# Redesigning a nanobody against a YlxR domain protein

The surface this nanobody covers runs along a strand and its flanking loops and onto a neighbouring helix, mixing charged side chains with uncharged patches. It belongs to the YlxR domain-containing protein of Pseudoramibacter alactolyticus.

Target sequence: MMKKIPMRTCIACKEKQPKKDLIRIVYNETEGLTYDLTGKKNGRGAYICRNLQCLDKLKKETLQSALKQSISNEAFDQLIVALRKEIQPM

Starting nanobody: QVQLQESGGGLVQPGGSLRLSCAASGSITRFVAMGWYRQTPGNQRELVATIMRHDVTIYADSLKGRFTISRENAENTVYLQMNSLKPEDTAIYYCKYEELDYSGNGLDYWGQGTQVTVSS

Folding the sequences together gives this model.
Amino acid sequence: MMKKIPMRTCIACKEKQPKKDLIRIVYNETEGLTYDLTGKKNGRGAYICRNLQCLDKLKKETLQSALKQSISNEAFDQLIVALRKEIQPM
Amino acid sequence: QVQLQESGGGLVQPGGSLRLSCAASGSITRFVAMGWYRQTPGNQRELVATIMRHDVTIYADSLKGRFTISRENAENTVYLQMNSLKPEDTAIYYCKYEELDYSGNGLDYWGQGTQVTVSS
Repeated sequence: MMKKIPMRTCIACKEKQPKKDLIRIVYNETEGLTYDLTGKKNGRGAYICRNLQCLDKLKKETLQSALKQSISNEAFDQLIVALRKEIQPM
Repeated sequence: QVQLQESGGGLVQPGGSLRLSCAASGSITRFVAMGWYRQTPGNQRELVATIMRHDVTIYADSLKGRFTISRENAENTVYLQMNSLKPEDTAIYYCKYEELDYSGNGLDYWGQGTQVTVSS
């Protein structure tokens, strides 16, 4: 029984999850490094689980490898702050 | 659907300041992000600053704290305070508004652009 549920691998824990349970991280020249709630942003995407455990495990070098893009410490730190707020309830 | 009105651009000397504003109006659904991009001739638009849900801000690395983005939620307006302006900041600045429609699809809207010129 085959199901058409889009699956992606979390770059932190390396487990496959339904795409809807992941946050897409993208880099492109127009927007820089950001996360993508729309699914429409241009560029290579990487996915991370919507939980703090995976976020806390994420290393800059892992993300650079997944996106094939050099990432500054500042851009990475900004992304981590943004993702933490998106994951946590207000 | 969503219309964006930018203002606040102009001519300023190096070291000066400008404040850009962008007001969103029309049929607004689910806010995702709103921010500023800039473009020089022959180059792609590049991020300046964006403010996302939960007041999360993202800035281009090259700005190093010279620019501050803020949002007036009641009026769907964002502001870009630009301090210590340099000739390299000369560009057309575009407001971008990102939202999700009722089906969850991403929608992007761009303003017409406002010129910022930094020269002696």

All structures and binding effects here come from computer prediction, not from experiments. Residues are numbered sequentially along each chain, without an antibody numbering scheme. Each mutant is made from, and compared with, the best design so far, called the incumbent.

## Lys96→Asp

Lys96, in the binder's CDR3, forms a salt bridge with target Glu31 and lies near target Lys41. Is the mutant's predicted binding stronger or weaker?

Result: Weaker, with no reliable pose. Reversing the charge probably turns attraction to Glu31 into repulsion, outweighing any relief near Lys41.

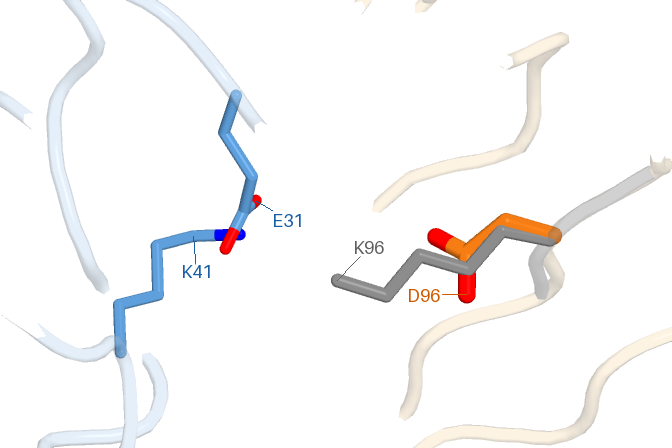
Lys96→Asp overlaid on the earlier pose near target Glu31 and Lys41, with the old side chain gray, the new one orange and target residues blue. The close-ups each come from a single predicted structure, whose polar contacts are dashed; only those that persist from model to model count as bonds in the text.

## Glu99→Gln

Glu99, in CDR3, has no steady contact with the target. Is Glu99→Gln predicted to gain affinity?

Result: Yes, modelled affinity improves greatly, and this becomes the incumbent. Gln99 only grazes target Thr38. Elsewhere, binder Asp108 now rests against target Lys40, binder Arg53 nears the like-charged target Arg50, and binder Asp61 moves away from target Glu74. These contacts hardly explain so large a gain, though removing a charge may help the loop settle.

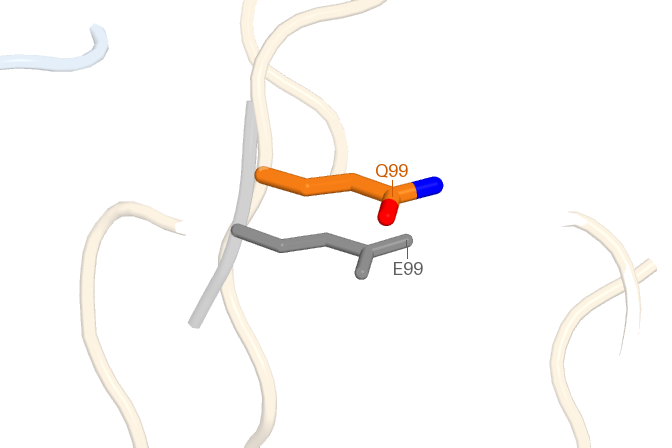
Glu99→Gln, with no target residue near enough to draw.

## Asp108→Glu

Asp108, in CDR3, rests against target Lys40. What is the expected binding outcome of Asp108→Glu?

Result: Probably much diminished binding, and the pose is uncertain. The charge is unchanged, so the extra length may be what fits poorly.

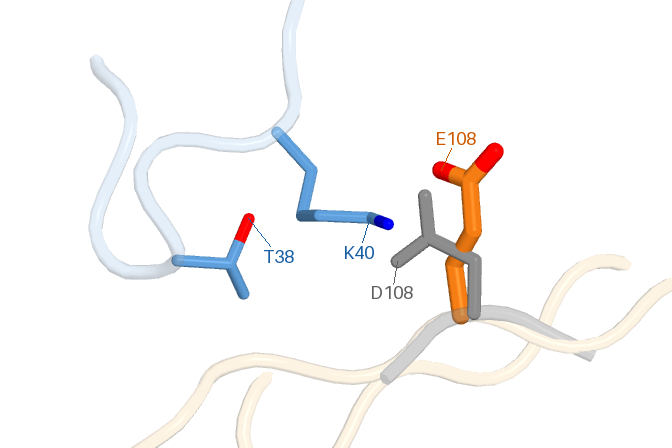
Asp108→Glu overlaid on the earlier pose, with target Thr38 and Lys40.

## Val56→Tyr

Val56, in CDR2, nestles against target Tyr35, Ala82 and Lys85. Does the model make this mutant's binding stronger or weaker?

Result: Weaker. Tyr56 hydrogen-bonds to the backbone of target Leu33 and touches target Thr34, Tyr35, Gln78, Leu79 and Ala82. The binder shifts, picking up other contacts, but its framework Tyr37 loses both its packing on target Thr30 and Glu31 and its hydrogen bond to Glu31. The ring seems to gain local contacts at the expense of the overall fit.

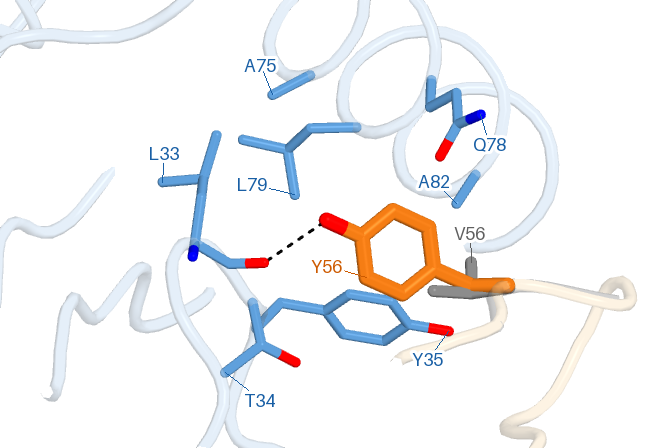
Val56→Tyr, with the old binder overlaid on the new pose, among target Leu33, Thr34, Tyr35, Ala75, Gln78, Leu79 and Ala82.

## Arg53→Val

Arg53, in CDR2, lies against target Leu37 and forms a salt bridge with target Glu86, close to target Arg50. Is Arg53→Val a predicted gain in affinity?

Result: No, computed affinity falls sharply, and no trustworthy pose emerges. Valine is hydrophobic but short and uncharged, so losing the bridge to Glu86 is a likely cause.

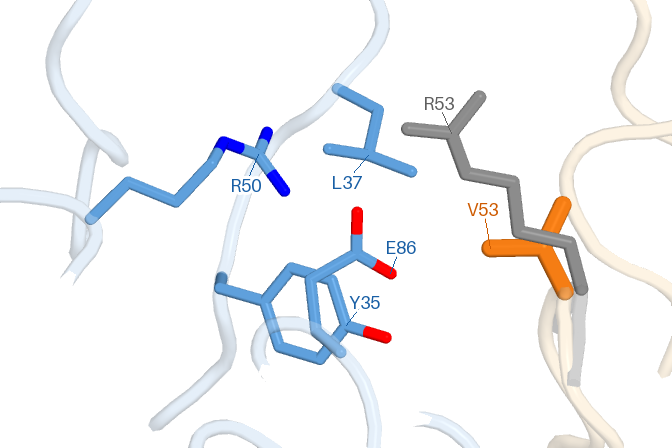
Arg53→Val beside target Tyr35, Leu37, Arg50 and Glu86.

## Gly106→Trp

Gly106, in CDR3, just brushes target Thr38 and Lys40. What should we expect for binding with Gly106→Trp?

Result: Probably much diminished binding, with the placement in doubt. There may be no room for a side chain, or the loop may need glycine's backbone freedom.

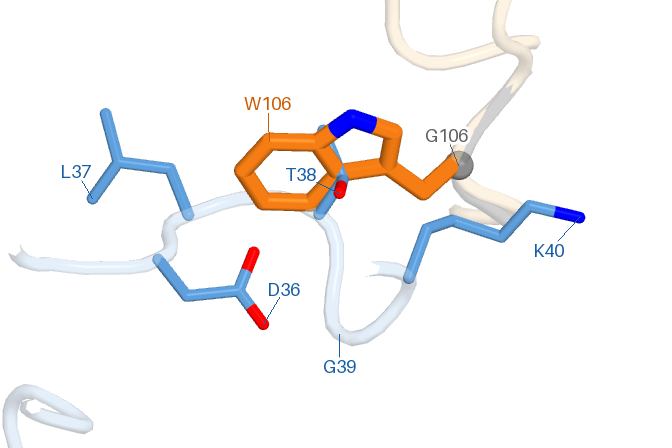
Gly106→Trp overlaid on the earlier pose, beside target residues Asp36 through Lys40.

## Ile58→Tyr

Ile58, in CDR2, sits against target Thr34. Which word fits the mutant's predicted binding: stronger or weaker?

Result: Weaker, by a wide margin, and the model cannot dock it reliably. A long, rigid ring may not fit where compact isoleucine meets the strand.

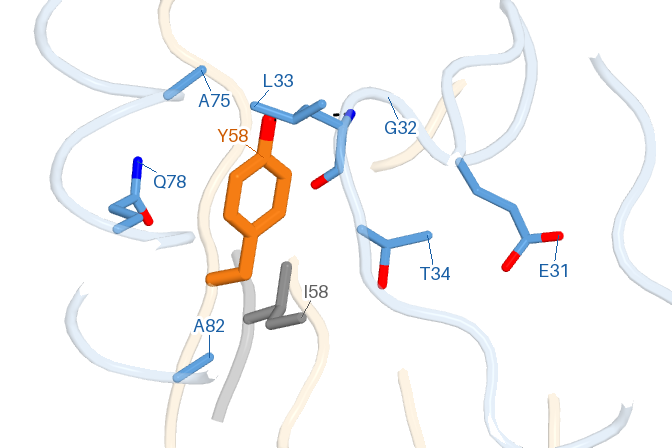
Ile58→Tyr with target Glu31 through Thr34, Ala75, Gln78 and Ala82.

## Arg53→Ile

The incumbent's Arg53 touches target Leu37 and pairs with target Glu86. Does Arg53→Ile raise predicted affinity?

Result: No, it greatly reduces it, leaving the pose unresolved. Isoleucine offers Leu37 more hydrocarbon than valine does, but that apparently cannot replace arginine's reach and charge.

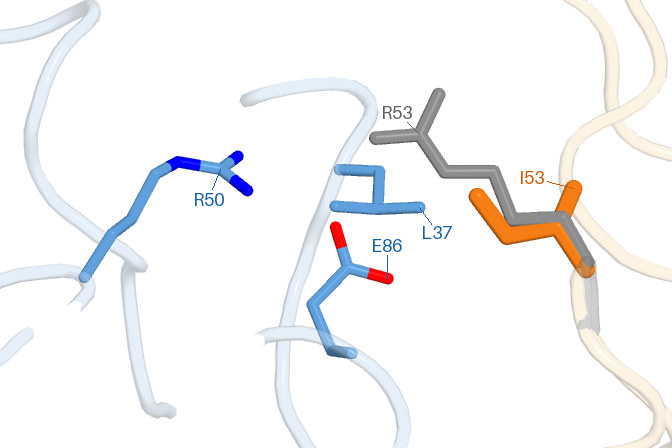
Arg53→Ile near target Leu37, Arg50 and Glu86.

## Arg53→Ser

Here a small polar residue replaces the arginine that contacts target Leu37 and Glu86. What is the expected binding outcome?

Result: Probably much diminished binding, again without a dependable pose. All three replacements remove the repulsion from target Arg50 yet fare badly, suggesting that the salt bridge and packing are worth that cost.

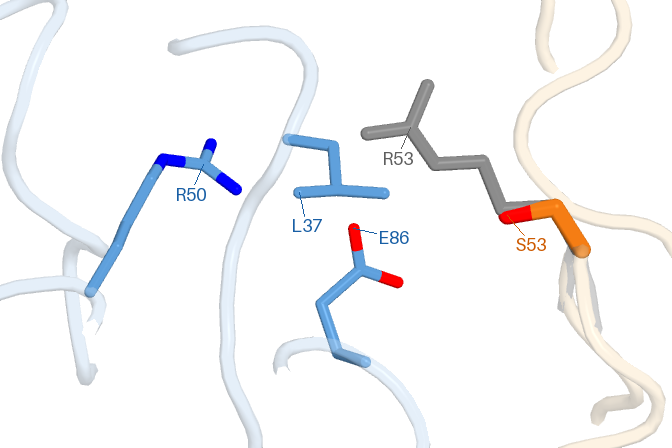
Arg53→Ser overlaid on the earlier pose, with target Leu37, Arg50 and Glu86.

## Val32→Thr

Val32, in CDR1, presses against target Leu37 and Thr38. Is the mutant's computed binding stronger or weaker?

Result: Much weaker, with an uncertain pose. Threonine has nearly valine's shape but swaps a methyl for a hydroxyl, which is probably costly to bury beside Leu37.

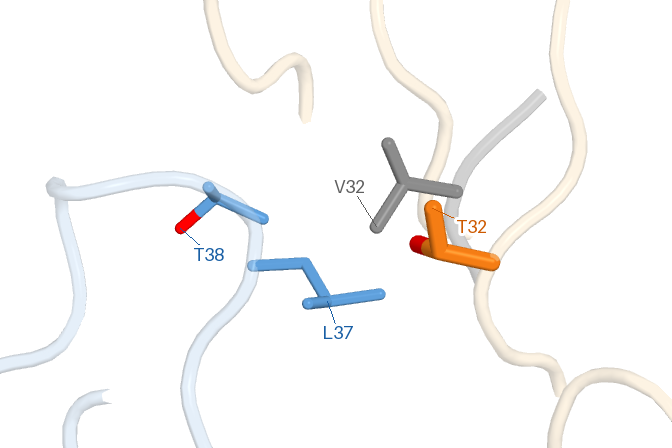
Val32→Thr beside target Leu37 and Thr38.

## Asp108→Ala

The incumbent's Asp108 lies against target Lys40. Is Asp108→Ala predicted to gain affinity?

Result: Yes, modelled affinity improves, and this change joins Gln99 in the incumbent. Ala108 makes no steady target contact, while binder Ile58 now also touches target Gln78. An acid beside Lys40 is evidently dispensable. Given the result with glutamate, small size may be what helps, though the contacts do not settle this.

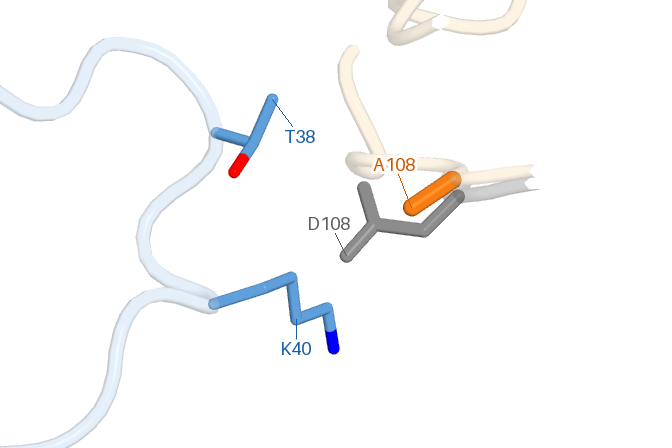
Asp108→Ala with target Thr38 and Lys40.

## Glu98→Gln

Glu98, in CDR3, forms a salt bridge with target Lys41. What is the expected binding outcome of Glu98→Gln?

Result: Probably much diminished binding, with no convincing pose. Glutamine keeps the size but drops the charge, which points to the salt bridge. The same swap helped at position 99, where the acid had no steady partner.

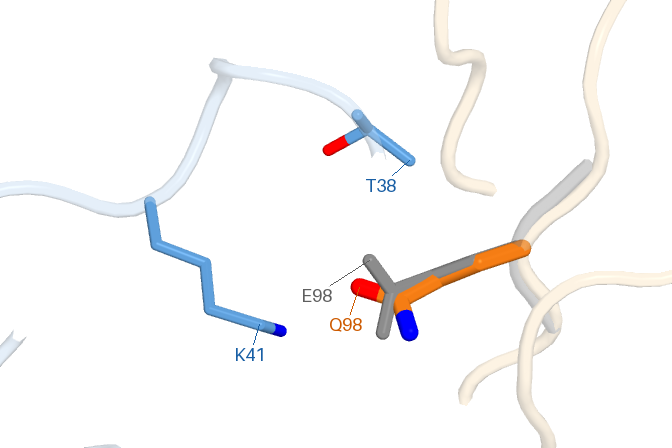
Glu98→Gln overlaid on the earlier pose, with target Thr38 and Lys41.

## Gly106→Asp

Gly106 makes only glancing contact with target Thr38 and Lys40. Is predicted binding stronger or weaker with aspartate?

Result: Much weaker, and the placement is unreliable. An acid could in principle pair with Lys40, but crowding or backbone strain probably dominates.

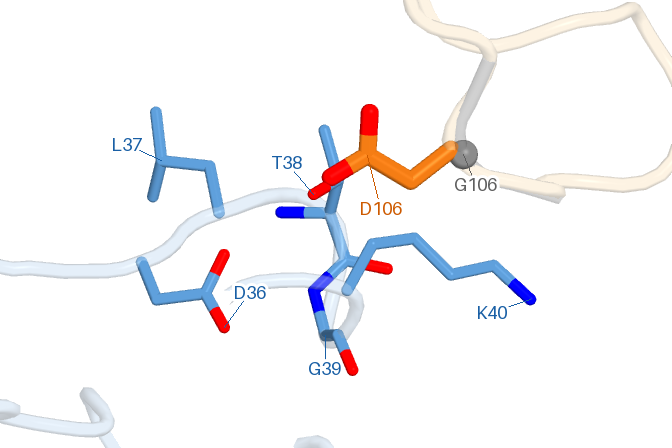
Gly106→Asp overlaid on the earlier pose, beside target residues Asp36 through Lys40.

## His54→Lys

His54, in CDR2, leans on target Glu86 and Pro89. Does His54→Lys raise predicted affinity?

Result: Yes, it improves, and the mutant becomes the incumbent. Lys54 still lies against Glu86 and now hydrogen-bonds to the backbone of target Glu86 and Gln88. Its flexible, positive side chain plausibly suits the carbonyls exposed at the end of the helix. The gain comes even though binder Leu100 leaves target Thr38 and binder Glu98 nears the like-charged target Glu31.

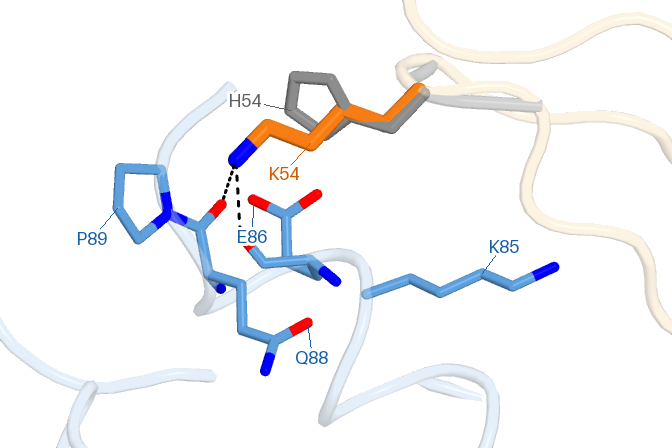
His54→Lys with target Lys85, Glu86, Gln88 and Pro89.

## Gly106→Arg

Gly106 still skims target Thr38 and Lys40. What should we expect for binding with Gly106→Arg?

Result: Probably much diminished binding, with the pose in doubt. Lys40 might repel arginine, but aspartate also does badly, so charge is unlikely to be the main problem.

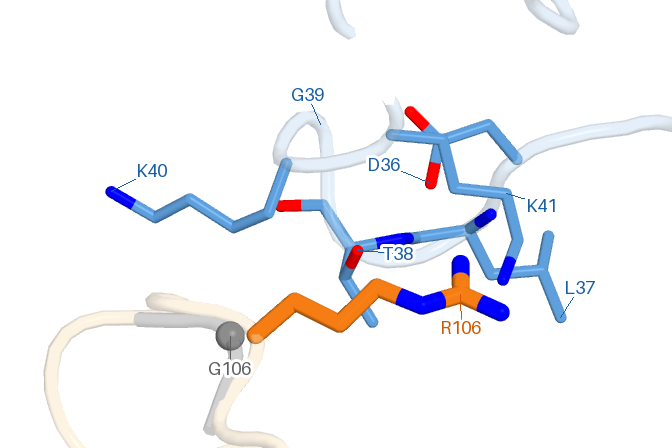
Gly106→Arg overlaid on the earlier pose, beside target residues Asp36 through Lys41.

## Gly106→Asn

A small, neutral amide replaces the glycine beside target Thr38 and Lys40. Is the mutant's predicted binding stronger or weaker?

Result: Much weaker. Asn106 settles against Thr38, but binder Val32 loses its contact with that residue, and binder Ile58 leaves target Thr34. Even a modest side chain here seems to disturb packing elsewhere.

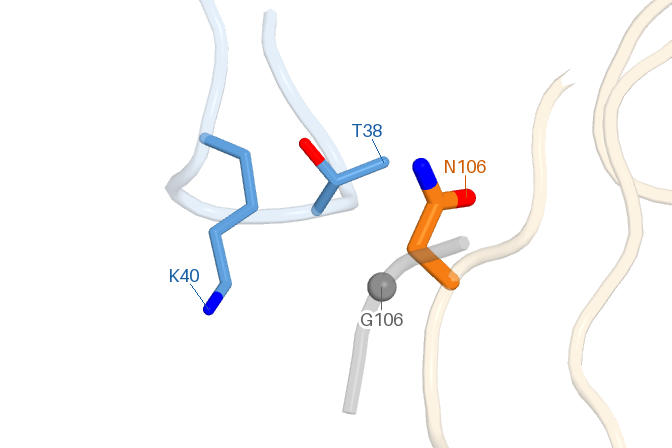
Gly106→Asn with target Thr38 and Lys40.

## The resulting design

The best design carries His54→Lys/Glu99→Gln/Asp108→Ala. It is predicted to bind far better than the starting nanobody, with a confidently modelled interface.

Final nanobody: QVQLQESGGGLVQPGGSLRLSCAASGSITRFVAMGWYRQTPGNQRELVATIMRKDVTIYADSLKGRFTISRENAENTVYLQMNSLKPEDTAIYYCKYEQLDYSGNGLAYWGQGTQVTVSS

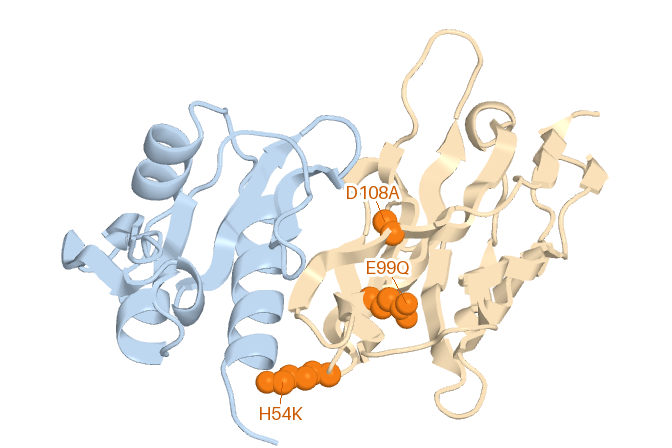
The whole final complex, with the target pale blue, the binder pale orange and the changed side chains as orange spheres.

## What this target wants from a binder

The predictions favor matched charges at three binder positions: Arg53 for target Glu86, Lys96 for target Glu31 and Glu98 for target Lys41. Each is worth keeping despite a like charge nearby. They also favor lysine at 54, donating hydrogen bonds to the target backbone at the helix end.

Compact hydrophobic side chains suit the uncharged patches: binder Val32 on target Leu37 and Thr38, and binder Val56 and Ile58 between the strand and helix. In the framework, Tyr37, Gln44, Arg45 and Leu47 hold the target's Thr30–Glu31 stretch in the model, although no mutant changes them.

In CDR3, the predictions favor neutral glutamine at 99, small alanine at 108 and glycine at 106. They argue against tyrosine at 56 or 58, a hydroxyl at 32, breaking the three salt bridges, or adding a side chain at 106.